Mutations in a nanobody designed against a DUF1905 domain-containing protein

The target is a DUF1905 domain-containing protein from Chloroflexota.

Target sequence: MSEPDNKVFDATVQKEGSFTFVAIPFSPREAWGAKPRYPVTGTINDIAVRGTLGALGKDYFLRLAAAWLRDSGIKPGEKVIVKLSLAEPRLSSSNQE

Starting nanobody sequence, numbered sequentially rather than by an antibody scheme: EVQLVESGGGLVQPGGSLRLSCAASGFTLNDPIMSWVRQAPGKGLEWVSYIFASNGRANYADSVKGRFTISRDNSKNTLYLQMNSLRAEDTASYYCARIDPEYLEASVWGQGTLVTVSS

Backbone model:
Amino acid sequence: MSEPDNKVFDATVQKEGSFTFVAIPFSPREAWGAKPRYPVTGTINDIAVRGTLGALGKDYFLRLAAAWLRDSGIKPGEKVIVKLSLAEPRLSSSNQE
Amino acid sequence: EVQLVESGGGLVQPGGSLRLSCAASGFTLNDPIMSWVRQAPGKGLEWVSYIFASNGRANYADSVKGRFTISRDNSKNTLYLQMNSLRAEDTASYYCARIDPEYLEASVWGQGTLVTVSS
């Protein structure tokens, strides 16, 4: 049984209006196959992060929530090391992470 | 009340140009991510372009890149789509949308404006 594909990349935290994010520099379709959604888990500067990748056309982004930014101390403009892998789908309650 | 109203559609010959407008009310256009999406007769929705709030950073579907330009005029609270070198396959209803940053999905849609490219 193989381990989940893990992607490591440098990024700058970007902010566009109320949207704070890191851009995904690879194709999730090529990395993890064609899927309707890409839930991910991993770290930014060794701080745990998770979410579902957002898409604008062909471009993908991981949104960073305000609470996460506050708790981590990471700020827009900061250069970070991102490590992501595809997360397992959740099968139980409608709890949103 | 939050609203988006498109205008500028019509009948145009192949090779022609049109500029679509999307007037926003109930919110300021200078913050959100905005997008153009189109629907050809009998087809599904096709993403055309998006533009970020700051600096006007934008991207386009391959089918329109080099021919279409998205822009905004914050003083008029209006989003534009300049469409040049129009082709028959560009025939569609064109919708503007405000994008919810949480999931990058449209939260507000306009009513659409019809563009017909035909000789």

All structures are computer models, and all binding effects are predicted from them rather than measured.

Candidate 1 carries p.Ala53Gly in CDR2 and p.Leu104Ile in CDR3. Under these mutations, predicted binding is far worse than for the starting design, which remains the baseline. Binder Ala53 only grazes target Glu16 and Gly17, whereas Leu104 rests against target Phe19, Gly54, Ala55, Leu56 and Phe61. The variant cannot be placed reliably. Isoleucine branches nearer the backbone and may fit this hydrophobic patch poorly, although glycine could also loosen CDR2.

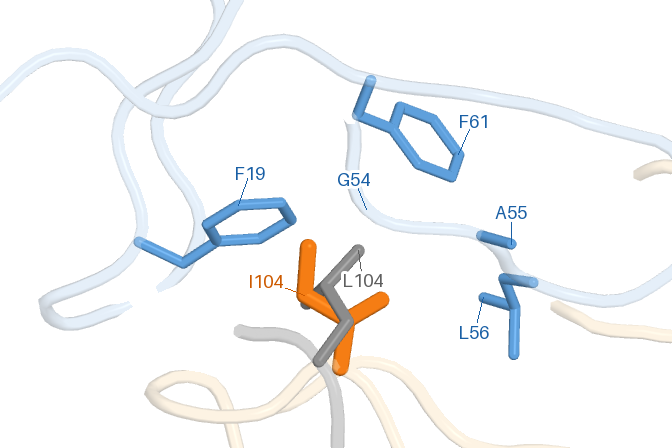
Binder p.Leu104Ile, with the old side chain in gray, the new one in orange and target Phe19, Gly54, Ala55, Leu56 and Phe61 in blue. Each close-up shows one of several predicted models, with close polar atoms joined by dashes; the text goes by what most predictions agree on, which may be fewer bonds.

Candidate 2 combines p.Tyr50Glu and p.Ser54Asn in CDR2. Against the baseline, the pair is predicted to make a much poorer binder. Binder Tyr50 lies against target Leu56 and hydrogen-bonds to target Asp59, while Ser54 bonds to target Glu16. No dependable complex emerges, plausibly because glutamate removes the aromatic packing and brings a negative charge toward that aspartate.

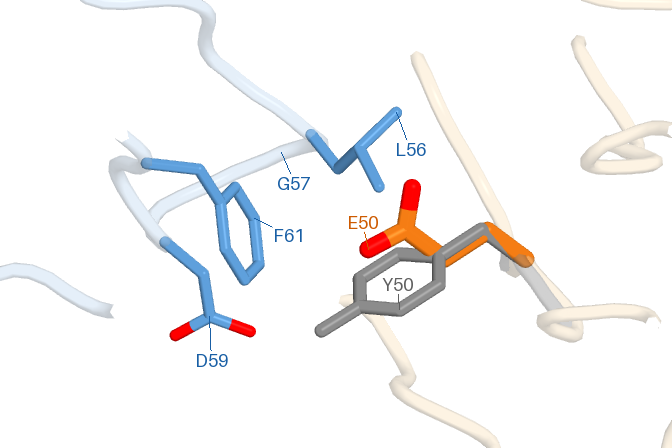
Binder p.Tyr50Glu, overlaid on the baseline pose, with target Leu56, Gly57, Asp59 and Phe61.

With p.Asp31Glu in CDR1 and p.Phe52His in CDR2, candidate 3 is expected to bind far less tightly. Binder Asp31 hydrogen-bonds to the backbone of target Ser18, and Phe52 nestles among target Glu16, Phe19, Phe21, Leu56 and Phe61. The new contacts are uncertain, but the smaller, more polar histidine probably suits these largely nonpolar surroundings poorly.

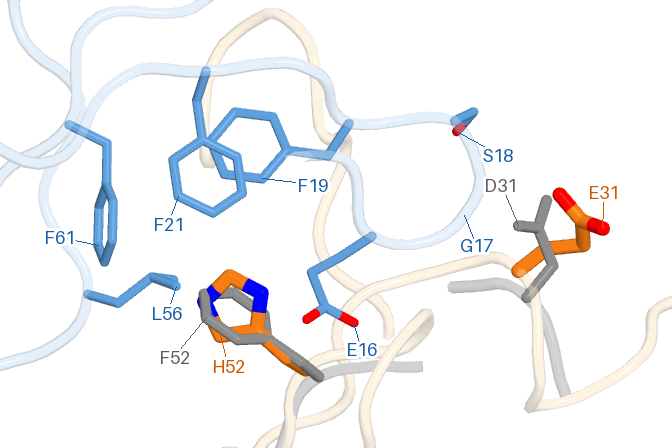
Binder p.Phe52His and p.Asp31Glu, overlaid on the baseline pose, with target residues including Ser18, Phe19, Phe21 and Phe61.

Under p.Asp31Gly and p.Asn55Ile, the predicted binding of candidate 4 is better. Binder position 31 gives up its bond to target Ser18. In CDR2, where Asn55 only brushed target Glu16, Ile55 bonds to it through the backbone and packs against target Gln14 and Phe21. The backbone of binder Ala53 also gains a bond to target Glu16, and binder Arg57 meets target Phe61. Added nonpolar contact and the room left by glycine may both contribute. Both mutations enter the baseline.

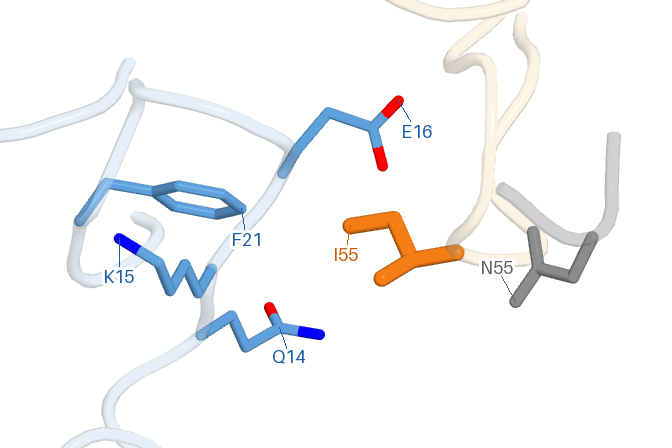
Binder p.Asn55Ile, with the old binder overlaid on the new pose, beside target Gln14, Lys15, Glu16 and Phe21.

Against this baseline, p.Glu102Asp in candidate 5 is predicted to leave binding about the same. In CDR3, Glu102 hardly reaches target Arg63, whereas Asp102 forms a salt bridge with it. The cost of stripping water from the charges may offset their attraction. The mutation is not kept.

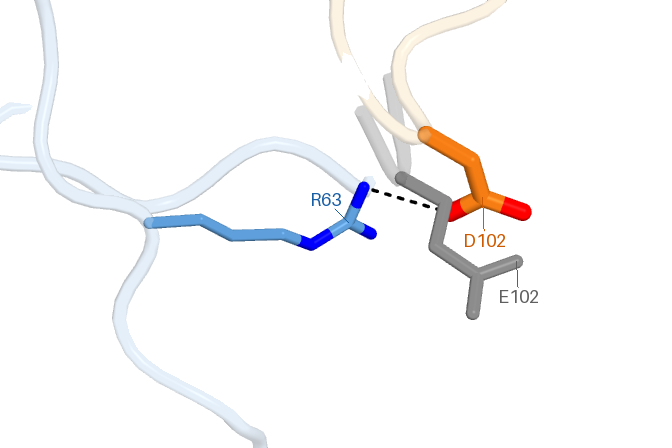
Binder p.Glu102Asp with target Arg63.

With p.Ala53Thr and p.Ile99Val, candidate 6 is expected to bind more tightly. Binder position 53 retains its backbone bond to target Glu16, and position 99 in CDR3 still leans on target Leu56. Binder Ile33 loses its packing against that leucine, and Ser54 keeps only its backbone bond to target Glu16. These contacts do not explain the gain, and neither mutation can be credited alone. Both are carried forward.

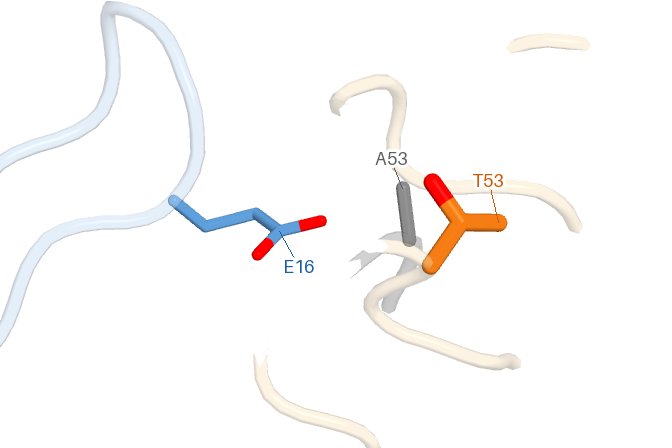
Binder p.Ala53Thr with target Glu16.

Under p.Thr53Ile and p.Pro101Arg, the predicted binding of candidate 7 is worse. Binder Ile53 preserves the backbone bond to target Glu16, Arg101 packs against target Phe19 as proline did, and Ser54 recovers its side-chain bond to target Glu16. The contacts reveal no clear cause, though losing threonine's hydroxyl or proline's rigidity may matter. The baseline stands.

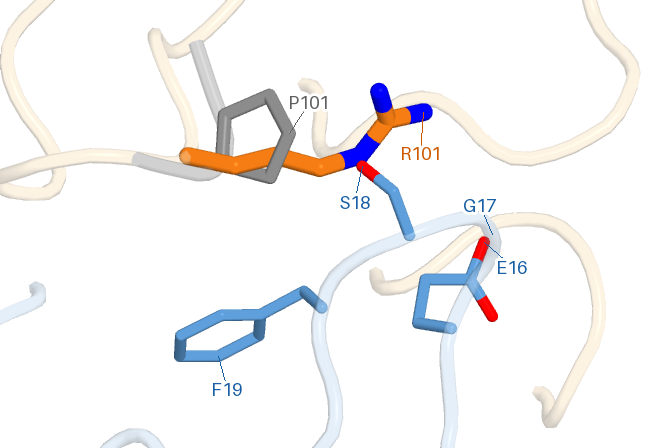
Binder p.Pro101Arg with target Glu16, Gly17, Ser18 and Phe19.

Candidate 8 carries p.Ile33Val and p.Ser54Thr. Against the baseline, it is predicted to be a much poorer binder. In CDR1, Ile33 packs against target Phe19, but the shorter valine only skims target Glu16 and Leu56. Binder Thr54 keeps the backbone bond to target Glu16. Lost hydrophobic packing is a likely cause, although threonine's extra methyl group could also strain CDR2.

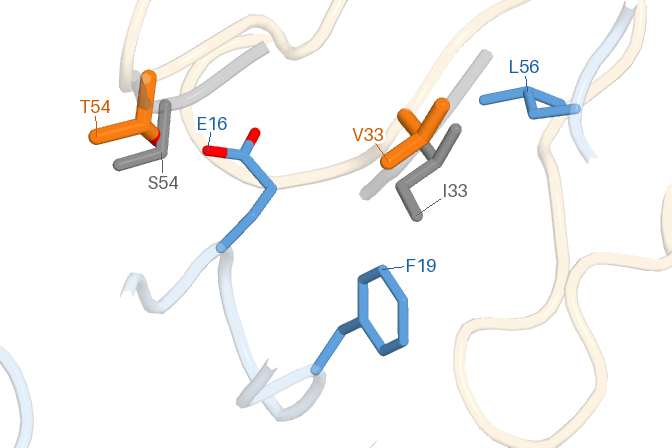
Binder p.Ile33Val and p.Ser54Thr with target Glu16, Phe19 and Leu56.

With p.Gly31Val and p.Glu102Asp, candidate 9 is expected to bind far less tightly. Binder Gly31 lightly touches target Glu16 and Gly17, while Val31 makes no lasting contact. Binder Asp102 again pairs with target Arg63, Ile33 regains target Leu56, and the Ser54 side chain bonds to target Glu16. However, binder Thr53, Ser54 and Ile55 all lose their backbone bonds to that glutamate. Because p.Glu102Asp alone is neutral on an earlier baseline, valine is the likelier cause, perhaps by displacing CDR2.

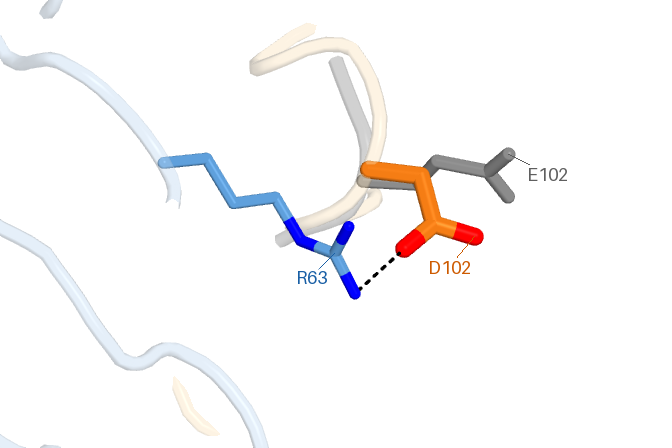
Binder p.Glu102Asp beside target Arg63.

Under p.Gly31Tyr and p.Leu104Tyr, the predicted binding of candidate 10 is far worse. Bulky rings replace both the binder's glycine near target Glu16 and its leucine against target Phe19, Leu56 and Phe61. Crowding at either site is plausible, but the modelled complex is too uncertain to show it.

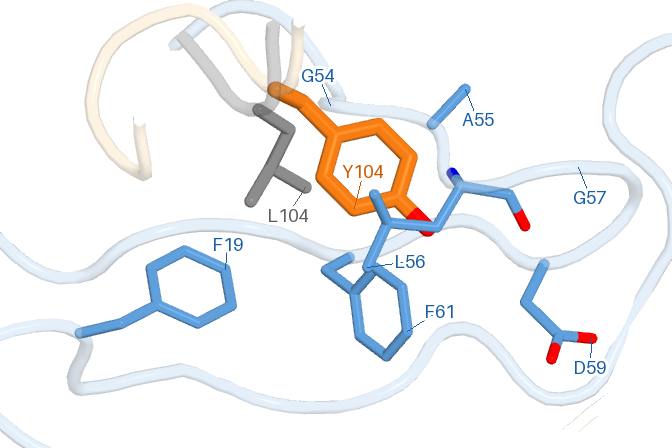
Binder p.Leu104Tyr, overlaid on the baseline pose, with target residues including Phe19, Leu56 and Phe61.

Candidate 11 carries p.Gly31Leu and p.Leu104His. Against the baseline, these are predicted to weaken binding greatly, and no reliable arrangement is found. Histidine brings polar atoms to the hydrophobic patch that binder Leu104 covers, while leucine adds bulk near target Glu16 and Gly17. Either could be responsible.

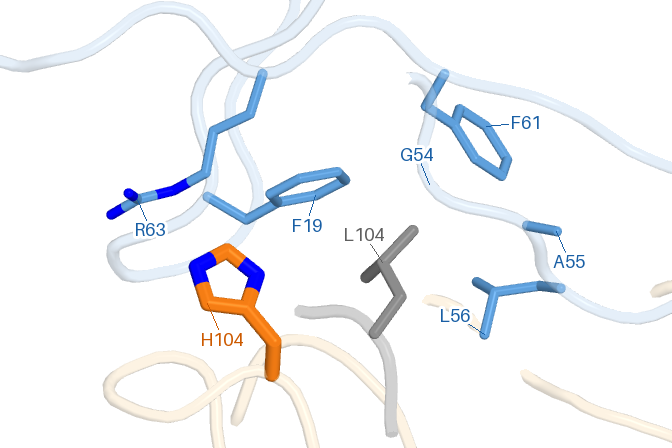
Binder p.Leu104His, overlaid on the baseline pose, with target residues including Phe19, Leu56, Phe61 and Arg63.

With p.Ile55Tyr, candidate 12 is expected to bind much less tightly. The backbone of binder Ile55 hydrogen-bonds to target Glu16, whereas Tyr55 makes only glancing contact there. A side-chain change thus removes a backbone interaction, suggesting that the large ring prevents this part of CDR2 from settling against the target.

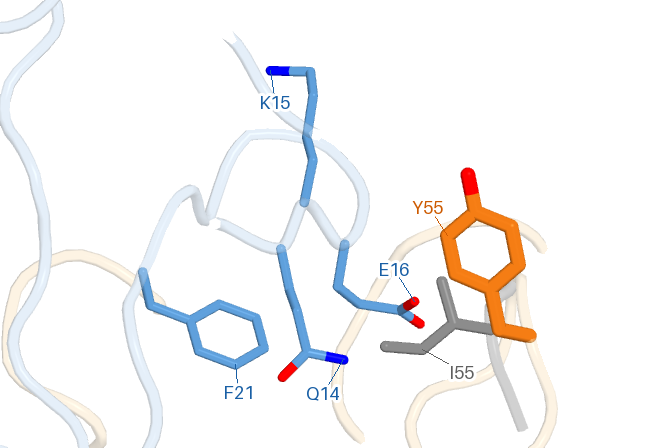
Binder p.Ile55Tyr with target Gln14, Lys15, Glu16 and Phe21.

Under p.Tyr50Gly and p.Phe52Lys, the predicted binding of candidate 13 is far worse, and its position on the target is unresolved. Glycine removes the binder side chain that engages target Leu56 and Asp59, and lysine would put a charge among target Phe19, Phe21 and Phe61. Together with candidates 2 and 3, this suggests that the binder's aromatic pair matters, although neither residue is changed alone.

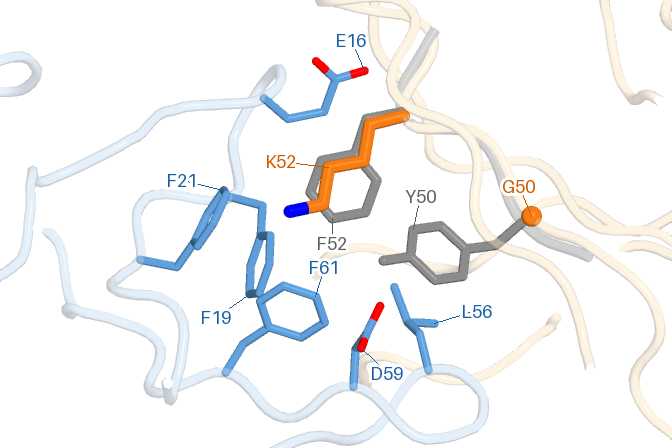
Binder p.Phe52Lys and p.Tyr50Gly, overlaid on the baseline pose, with target residues including Phe19, Phe21, Leu56, Asp59 and Phe61.

Candidate 14 combines p.Ile55Val and p.Val99Tyr. Against the baseline, it is predicted to be a far poorer binder. Binder Ile55 bonds to target Glu16 and Val99 sits against target Leu56, but the variant gives no trustworthy complex for comparison. Tyrosine may be too large for position 99, though the shortening at position 55 could contribute.

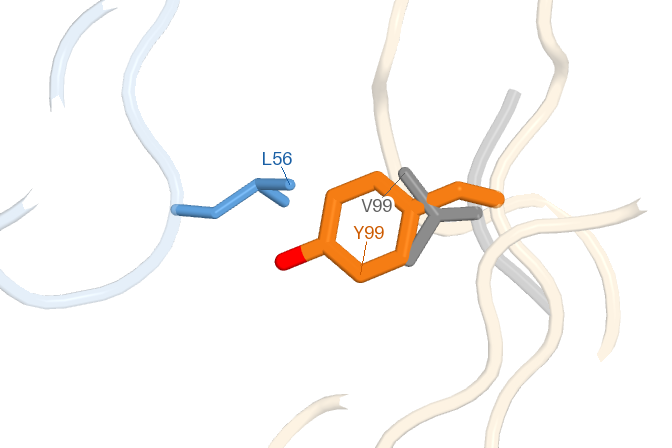
Binder p.Val99Tyr, overlaid on the baseline pose, with target Leu56.

With p.Gly31Phe, candidate 15 is expected to bind less tightly. The ring packs against target Gly17, which binder Gly31 only grazes, so added contact does not ensure improvement. This isolated change suggests that glycine's small size or backbone freedom is worth more here. Candidate 6 remains the baseline.

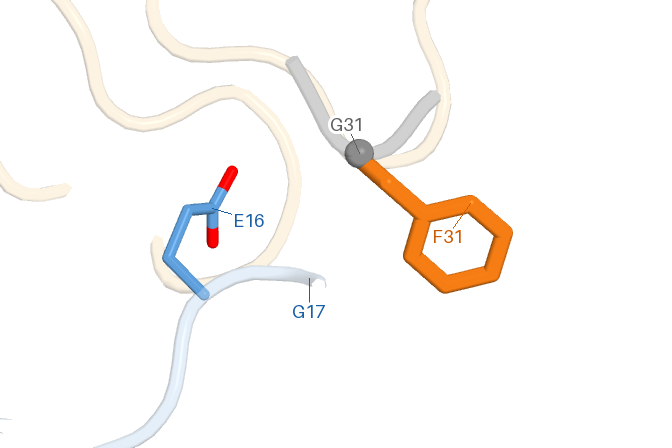
Binder p.Gly31Phe with target Glu16 and Gly17.

Under p.Pro32Asn in CDR1, the predicted binding of candidate 16 is far better. Binder Pro32 scarcely contacts target Glu16, whereas the backbones of both Asn32 and Gly31 now hydrogen-bond to it. Binder Ile55 also packs against target Gln14 again. Proline lacks a backbone amide hydrogen and restricts the loop, so replacing it probably supplies a donor and lets its neighbor turn toward the glutamate. This candidate becomes the baseline.

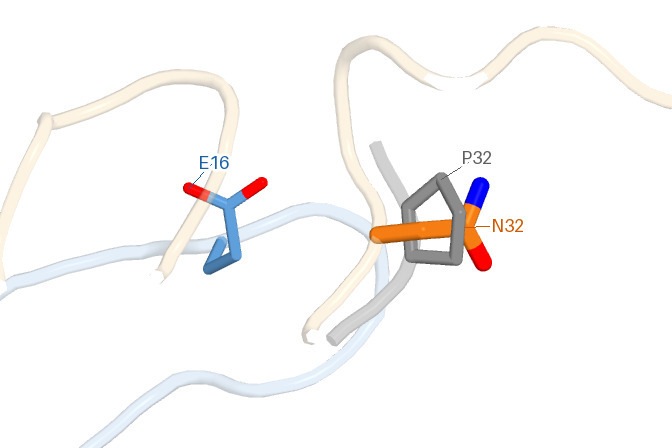
Binder p.Pro32Asn with target Glu16.

Against the new baseline, p.Thr28Ser in candidate 17 is predicted to leave binding essentially unchanged. Neither residue at this CDR1 position makes sustained contact with the target, which probably explains why losing a methyl group matters little. Threonine is retained.

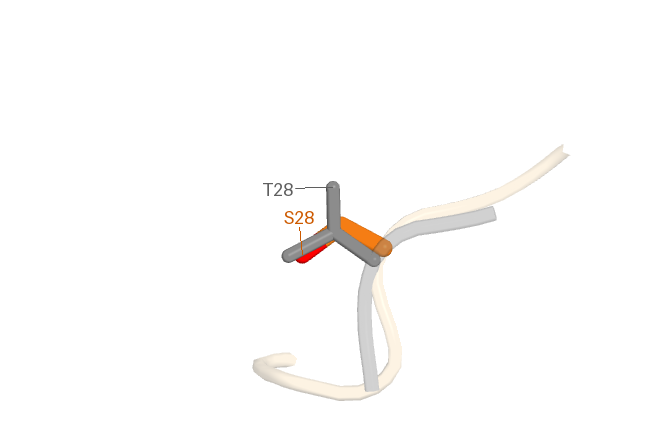
Binder p.Thr28Ser, with no target residue near enough to draw.

With p.Pro101Leu and p.Ala106Pro in CDR3, candidate 18 is expected to bind about as tightly as the baseline. Binder Leu101 keeps proline's packing against target Phe19 and backbone bond to target Arg63, and also reaches target Gly17. Position 106 stays out of contact. Binder Ile33 gains target Leu56 and the Glu102 backbone bonds to target Arg63, but binder Leu104 loses target Ala55, and binder Lys65 approaches the like-charged target Lys58. These changes may cancel out, and neither mutation is kept.

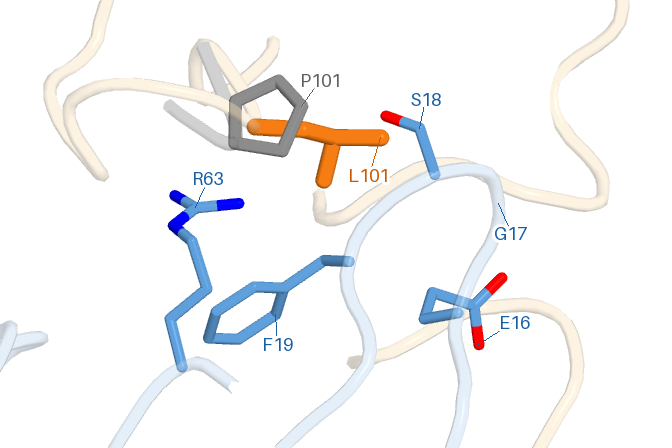
Binder p.Pro101Leu with target residues including Gly17, Phe19 and Arg63.

The best design overall is candidate 16, which carries p.Asp31Gly, p.Pro32Asn, p.Ala53Thr, p.Asn55Ile and p.Ile99Val. Its interface is modelled with confidence, and it is predicted to bind far better than the starting nanobody.

Final sequence: EVQLVESGGGLVQPGGSLRLSCAASGFTLNGNIMSWVRQAPGKGLEWVSYIFTSIGRANYADSVKGRFTISRDNSKNTLYLQMNSLRAEDTASYYCARVDPEYLEASVWGQGTLVTVSS

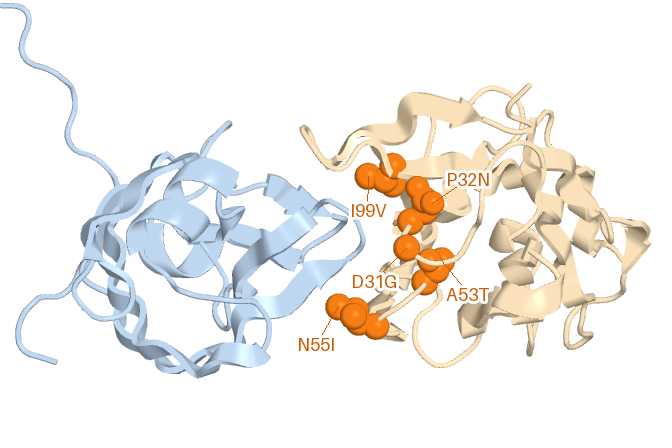
The final complex, with the target in pale blue, the binder in pale orange and side chains that differ from the start as orange spheres.

The predictions favor a binder that covers target Phe19, Phe21, Leu56 and Phe61 with closely fitted hydrophobic side chains: aromatic Tyr50 and Phe52, and aliphatic Ile33, Ile55, Val99 and Leu104, with proline or leucine at position 101. They also favor surrounding target Glu16 with hydrogen bonds from binder Thr53 and the backbones of Gly31, Asn32, Ser54 and Ile55. At the edge, binder Tyr50 and Asn59 bond to target Asp59, binder Arg57 rests on target Phe61, and the binder's framework Trp47 and Asp62 meet target Gly57 and Lys58, respectively.

Single mutations argue against phenylalanine at binder position 31, proline at 32 and tyrosine at 55. Paired mutations argue, less directly, against other bulky residues at 31, shortening Ile33, losing the aromatic residues at 50 and 52, placing a large ring at 99 or altering Leu104. An added salt bridge to target Arg63 brings no clear predicted benefit, whereas hydrophobic fit and backbone access to target Glu16 appear to matter most.